Side-chain replacements in a nanobody against a cyclic nucleotide-binding domain-containing protein

The target is a cyclic nucleotide-binding domain-containing protein from Roseobacteraceae: MPNDSFKDFATSLYSPAERIEEIIPDDLTDLAHVTRALNVSVAGTVRVITAGGDESDVFIAAGVPFPLRVTRVLATGTSATGIRGLY

The starting nanobody, numbered sequentially along its chain, is: QVQLQESGGGLVQAGGSLRLSCAASAAIVSLYYMGWYRQAPGKERAAAAAANNDGNANAADSVKGRFTISRDNAKNTVYLQMNSLKPEDTAVYYCAARDFGSTRLDYWGQGTQVTVSS

The predicted pose of the binder on its target:
Amino acid sequence: MPNDSFKDFATSLYSPAERIEEIIPDDLTDLAHVTRALNVSVAGTVRVITAGGDESDVFIAAGVPFPLRVTRVLATGTSATGIRGLY
Amino acid sequence: QVQLQESGGGLVQAGGSLRLSCAASAAIVSLYYMGWYRQAPGKERAAAAAANNDGNANAADSVKGRFTISRDNAKNTVYLQMNSLKPEDTAVYYCAARDFGSTRLDYWGQGTQVTVSS
Repeated sequence: MPNDSFKDFATSLYSPAERIEEIIPDDLTDLAHVTRALNVSVAGTVRVITAGGDESDVFIAAGVPFPLRVTRVLATGTSATGIRGLY
Repeated sequence: QVQLQESGGGLVQAGGSLRLSCAASAAIVSLYYMGWYRQAPGKERAAAAAANNDGNANAADSVKGRFTISRDNAKNTVYLQMNSLKPEDTAVYYCAARDFGSTRLDYWGQGTQVTVSS
């Protein structure tokens, strides 16, 4: 168990994400957690509902953290695969 | 490639029930998301119910409590149980699926007509 020099600090919008989850795109189900960023294994369009309430899409390159606070990743309109939520 | 075939549509009186089936040509465990979509005359196609292989299942607000989606992995089949049907549920119902890790577009069935008479 490595020591965590930052474990007692409050997190901010700039703080690295500490949690990750696999996302199954779903037109009717919200994510369990609002993301801080998305990551994809295969590049493509990711259609989302954001924390601000927008429904739209973004193109995400493979292997790159894309900062966006997302509440739902839609099955319709999403062509990227291997989608991960960082939070 | 995965082929999806819907069945169980037809004419039913308001207040009645129907069960739609969607048979898949491949093991549905690899189809991490499957859903029922409907398109009423003059309207855009919309999600009615969806399920994934993590056990999440949900229905659109307009049919919640009346429509239930379920998966039978042994039969490679997804069902839509539609209860307390209303004339506004009249639509063509489509089964659709996505697999994990593929860049392929969603798989779609040809649709089955559901008509609810008053």

All structures here are computed, and every outcome reflects a predicted interface score, with no affinity measured.

The first mutant changes the nanobody's tyrosine 33 to asparagine, asparagine 52 to leucine, alanine 59 to isoleucine and threonine 103 to aspartate, and it ranks far worse than the start. Originally, Tyr33 in CDR1 rests against target Asp26 and Ala75 and hydrogen-bonds to the Asp27 backbone, while Asn52 in CDR2 meets target Ile24. The other two only graze the target. The mutant has no reliable pose, and no single replacement can be blamed.

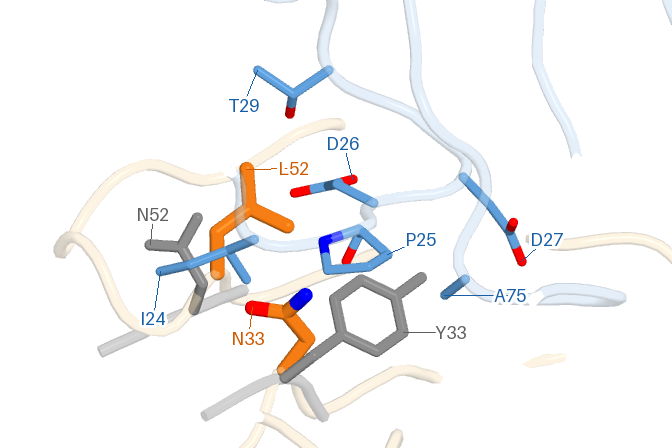
Tyrosine 33 to asparagine and asparagine 52 to leucine are overlaid on the earlier pose near target Ile24 to Asp27, with old side chains gray, new ones orange and target residues blue. Each close-up shows one of several predicted models, with close polar atoms joined by dashes; only those that persist from model to model count as bonds in the text.

Changing tyrosine 33 to phenylalanine alone gives a large predicted loss. The ring stays, but the hydroxyl that bonds to the backbone of target Asp27 is gone, and the nanobody can no longer be placed with confidence. This suggests that ring packing is insufficient here without a polar contact.

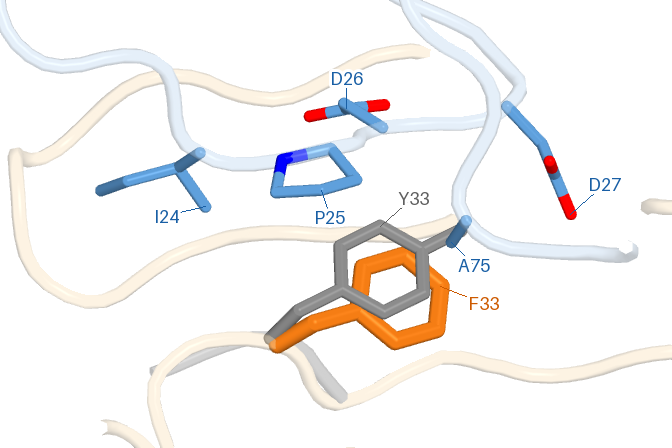
Tyrosine 33 to phenylalanine is overlaid on the earlier pose beside target Asp26, Asp27 and Ala75.

With asparagine 52 to aspartate and asparagine 58 to glycine, both in CDR2, the modelled interaction gets much weaker. Asn58 had lain against target Leu28 and bonded to its backbone, and glycine has no side chain for either job. Aspartate brings negative charge near target Ile24 and Asp26. Either could explain why the pose becomes uncertain.

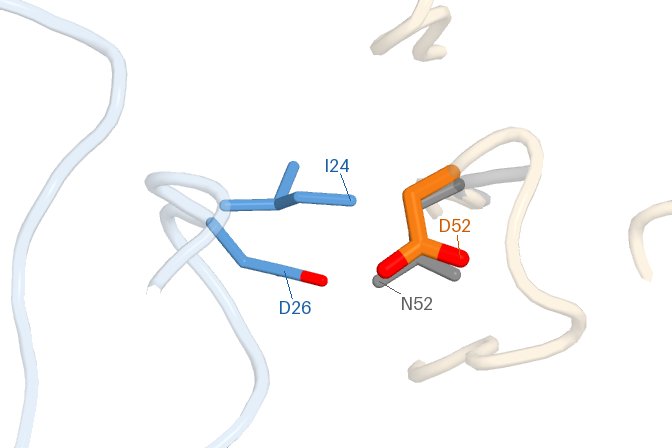
Asparagine 52 to aspartate appears with target Ile24 and Asp26.

A mutant combining tyrosine 33 to arginine, asparagine 58 to histidine, alanine 59 to proline and arginine 98 to tyrosine is far inferior by the score. It replaces the side chains that bond to the target backbone at Asp27, Leu28 and, from Arg98 in CDR3, Thr78. No dependable pose shows what the new residues do.

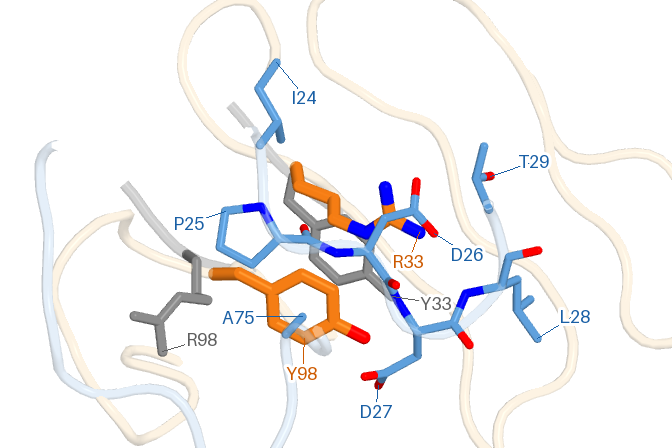
Tyrosine 33 to arginine and arginine 98 to tyrosine are set on the earlier pose near target Asp26, Asp27 and Ala75.

Pairing tyrosine 33 to histidine with aspartate 54 to threonine ranks far worse. The shorter histidine may not reach the backbone of target Asp27, and branched threonine may fit poorly where Asp54 in CDR2 met target Ile24. Both ideas are tentative, since the placement is unresolved.

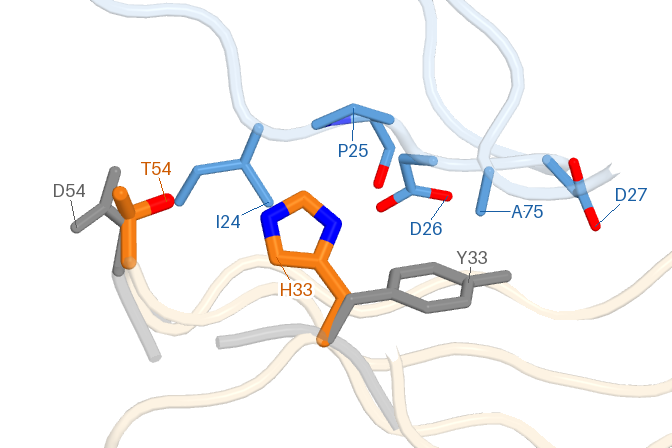
Tyrosine 33 to histidine and aspartate 54 to threonine are superimposed on the earlier pose by target Ile24 to Asp27.

Aspartate 106 to alanine, in CDR3, produces a large predicted loss and leaves no trustworthy pose. Asp106 has no consistent contact with the target, so the contacts do not explain this. It might help hold its own loop in shape.

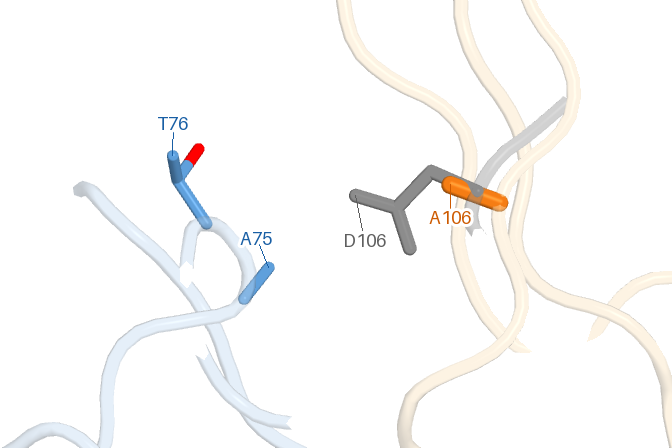
Aspartate 106 to alanine is overlaid on the earlier pose with target Ala75 and Thr76.

Taking tyrosine 32 to serine and tyrosine 33 to phenylalanine makes the modelled interaction much weaker. CDR1 gives up the ring that covered target Ile24 and Pro25 as well as the neighbouring hydroxyl, and the pose is uncertain. Phe33 is already very costly alone, so serine's share is unknown.

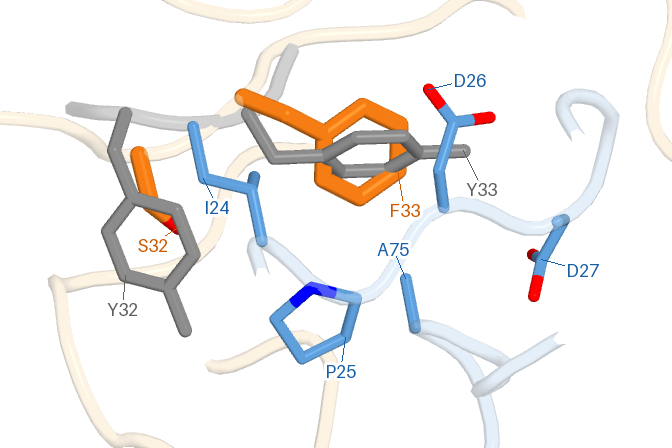
Tyrosine 32 to serine and tyrosine 33 to phenylalanine sit on the earlier pose near target Ile24, Pro25 and Asp27.

Tyrosine 33 to phenylalanine together with phenylalanine 100 to tryptophan is far inferior by the score. Phe100 in CDR3 had only brushed target Glu22. Whatever the larger ring does there, it does not offset the missing hydroxyl at 33, and no convincing pose emerges.

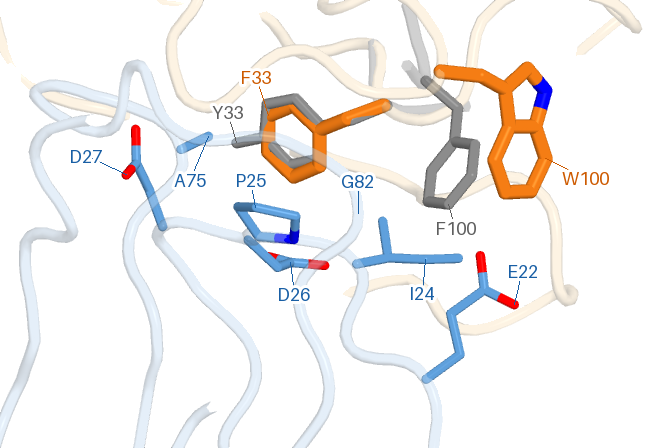
Tyrosine 33 to phenylalanine and phenylalanine 100 to tryptophan are laid over the earlier pose with target Glu22, Asp27 and Gly82.

Tyrosine 33 to glutamine ranks better than the start and becomes the best design so far. The amide bonds to the backbone of target Pro25 instead of Asp27, and the nanobody shifts. Its Arg98 leaves the backbone of target Thr78 for a salt bridge with Asp27 and a hydrogen bond to Thr76. Its Phe100 settles on target Ile24, while its Tyr32 loses Ile24 and Pro25. Position 33 apparently can do without a ring if a polar group still reaches the target backbone.

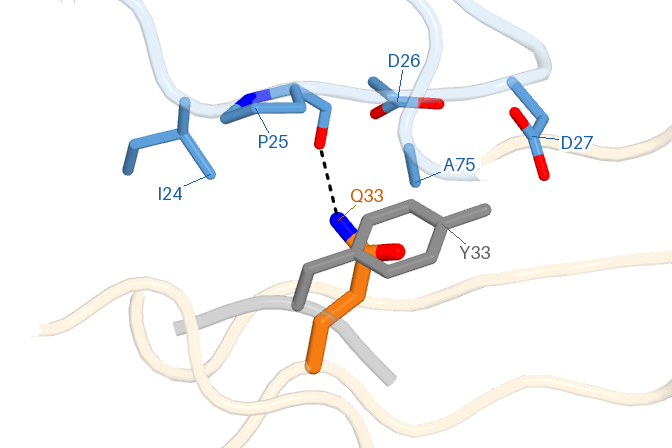
Tyrosine 33 to glutamine is shown among target Pro25, Asp26, Asp27 and Ala75.

On this Gln33 design, glutamine 33 to threonine plus arginine 98 to serine brings a large predicted loss. Both new side chains are probably too short to keep the bond to target Pro25 and the links to Asp27 and Thr76, and serine cannot form a salt bridge. The complex has no reliable arrangement.

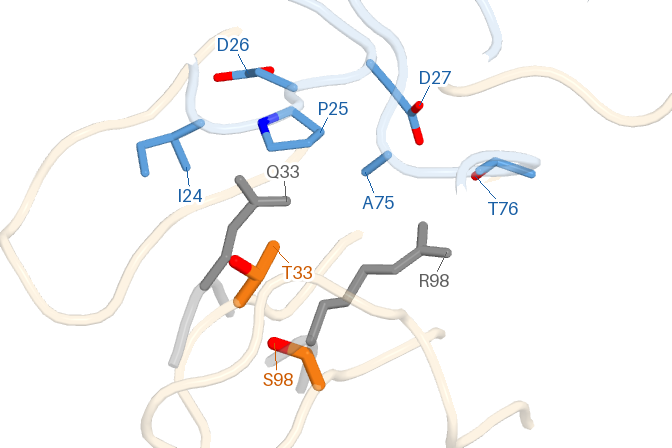
Glutamine 33 to threonine and arginine 98 to serine appear with target Pro25, Asp27 and Thr76.

The mutant with alanine 59 to glycine and glycine 101 to tyrosine ranks far worse. These residues had only skimmed target Leu28 and Thr81, respectively, so lost contacts hardly account for the uncertain pose. Adding a glycine to CDR2 and removing one from CDR3 may alter the shapes the loops prefer.

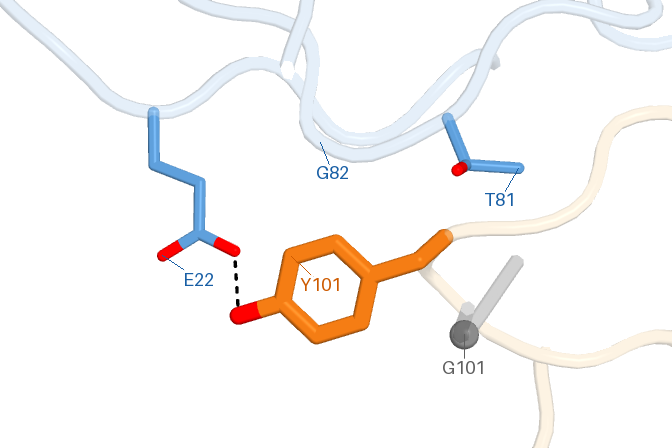
Glycine 101 to tyrosine is drawn with target Glu22, Thr81 and Gly82.

Combining alanine 59 to serine, arginine 98 to tryptophan, phenylalanine 100 to isoleucine and arginine 104 to aspartate greatly weakens the modelled interaction. CDR3 loses its salt bridge to target Asp27 and its ring against Ile24, Pro25 and Ala75. It also loses Arg104, which bonded to the target backbone at Ala75 and Thr78. The pose is unresolved, and these costs cannot be separated.

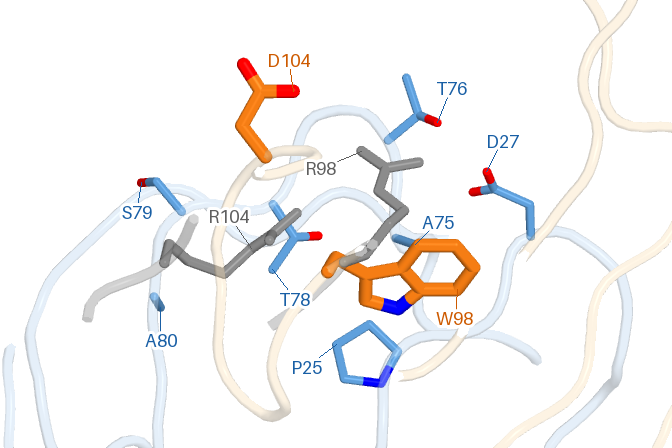
Arginine 104 to aspartate and arginine 98 to tryptophan are overlaid on the earlier pose near target Asp27, Ala75 and Thr78.

Phenylalanine 100 to tyrosine alone is far inferior by the score to the Gln33 design. The ring still lies on target Ile24, Pro25 and Ala75, and the nanobody's Gln33 even gains a hydrogen bond to target Asp26, so the contacts offer no clear reason. An unpaired hydroxyl on that nonpolar patch may be costly.

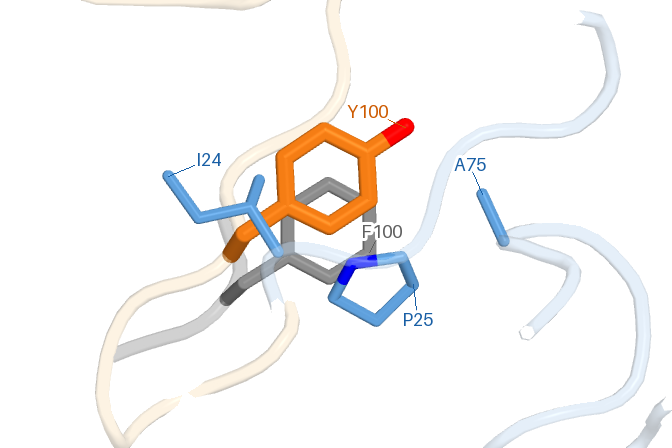
Phenylalanine 100 to tyrosine is seen beside target Ile24, Pro25 and Ala75.

Glutamine 33 to tyrosine, asparagine 53 to glutamine, phenylalanine 100 to tyrosine and arginine 104 to aspartate together give a predicted gain, and all four carry forward. The pose shifts again. Tyr33 recovers its original contacts, Gln53 just reaches target Ile24, Tyr100 moves to target Gly82, and Asp104 bonds to the backbone of target Gly77.

Elsewhere in the nanobody, Asn52 and Asn56 come against target Ile24 and Thr29, Asn58 loses its bond to target Leu28, and Arg98 trades its links to target Asp27 and Thr76 for the Thr78 backbone. No single replacement earns the credit, though Tyr100 may be tolerated now because it has left the nonpolar patch.

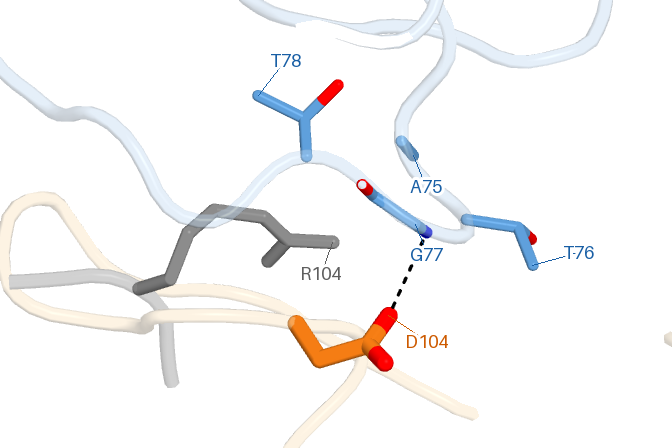
Arginine 104 to aspartate is shown near target Ala75 to Thr78, with the previous nanobody laid onto the new pose.

Glycine 101 to serine leaves the ranking essentially unchanged, so glycine stays. It had only a glancing contact with target Thr81, and serine finds no lasting partner. The nanobody's Tyr100 comes off target Gly82, which suggests that this contact contributes little.

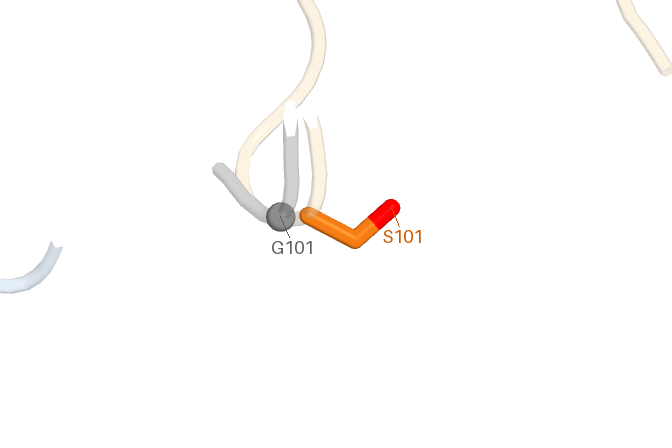
Glycine 101 to serine is shown with no target residue near enough to draw.

With aspartate 54 to asparagine and serine 102 to glycine, the modelled interaction gets stronger, making this the best design so far. Asn54 stays on target Ile24, and Gly102 only grazes target Ala80 and Thr81. The main additions lie elsewhere: framework Tyr37 presses against target Asp27, and the nanobody's Arg98 lies along target Thr78 and bonds to the Ala80 backbone. Removing a negative charge near an acidic target loop could help, as could a more pliable CDR3, but neither is tested alone.

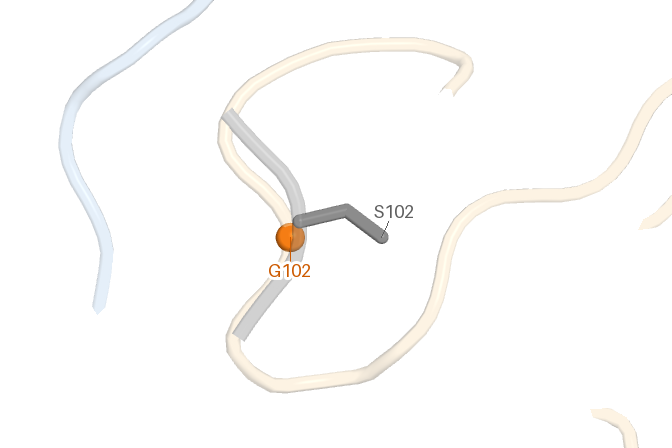
Serine 102 to glycine appears without target residues, none being close enough to include.

A large predicted loss follows tyrosine 33 to arginine, asparagine 54 to histidine, asparagine 56 to proline and asparagine 58 to aspartate. The CDR2 asparagines had lined target Ile24, Leu28 and Thr29, with a hydrogen bond from the nanobody's Asn58 to that threonine. Disturbing them along with Tyr33 plausibly undermines the hold on this loop, though no reliable pose confirms it.

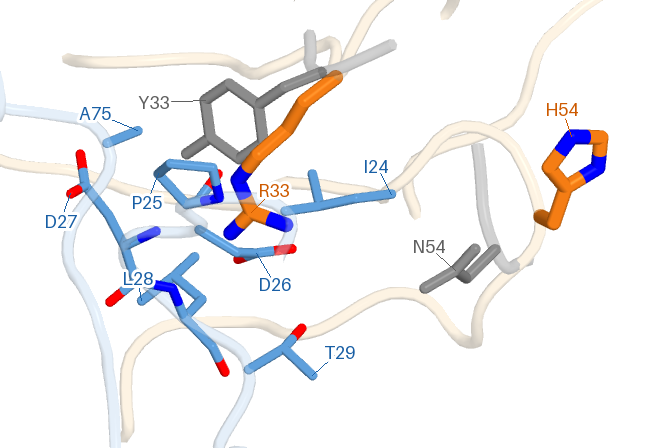
Tyrosine 33 to arginine and asparagine 54 to histidine are placed on the earlier pose near target Ile24 to Thr29.

Changing tyrosine 100 to phenylalanine ranks worse. In the best design so far, Tyr100 hydrogen-bonds to target Glu22. Phenylalanine cannot do so and keeps no stable contact, and the nanobody's Tyr32 also loses target Pro25. The preference is the reverse of that in the Gln33 design, probably because the hydroxyl has a partner in this pose.

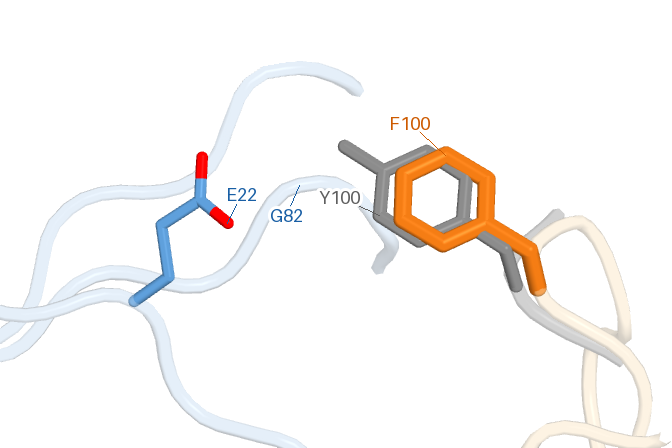
Tyrosine 100 to phenylalanine is drawn with target Glu22 and Gly82.

The best design overall carries asparagine 53 to glutamine, aspartate 54 to asparagine, phenylalanine 100 to tyrosine, serine 102 to glycine and arginine 104 to aspartate. It ranks far better than the start, and its interface is predicted with confidence. Its sequence is: QVQLQESGGGLVQAGGSLRLSCAASAAIVSLYYMGWYRQAPGKERAAAAAANQNGNANAADSVKGRFTISRDNAKNTVYLQMNSLKPEDTAVYYCAARDYGGTDLDYWGQGTQVTVSS

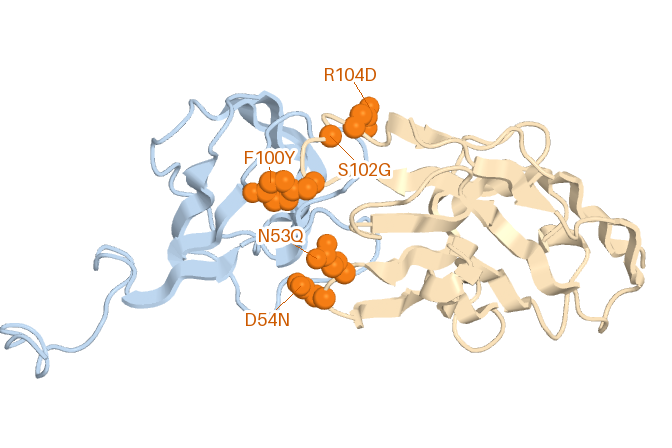
The whole final complex shows the target in pale blue and the nanobody in pale orange, with side chains that differ from the start as orange spheres.

The predictions favor a binder that holds two target loops, Ile24 to Thr29 and Ala75 to Ala80, with many of its hydrogen bonds directed at their backbone. Nanobody position 33 appears to need a polar group with enough reach: tyrosine serves in the final pose, and glutamine in a shifted one. Position 98 suits a long hydrogen-bond donor, with arginine reaching the target backbone at Ala75, Thr78 and Ala80, although it is never replaced alone.

Around these, the favored nanobody puts the Tyr32 ring on target Ile24 and Pro25, and framework Tyr37 and Ala47 on target Asp27 and Leu28. Neutral asparagines at 52, 54, 56 and 58 line target Ile24, Asp26, Leu28 and Thr29. In CDR3, Tyr100 bonds to target Glu22, Thr103 rests on target Ser79, and Asp104 accepts a backbone hydrogen bond from target Gly77.

The predictions argue against phenylalanine at 33, alanine in place of Asp106, and tyrosine at 100 when that ring lies on the nonpolar patch. Mutants that replace Arg98 or Asn58 also fare badly, always alongside other changes. Because the preferred side chain can change with the pose, a replacement is worth judging again whenever the nanobody shifts.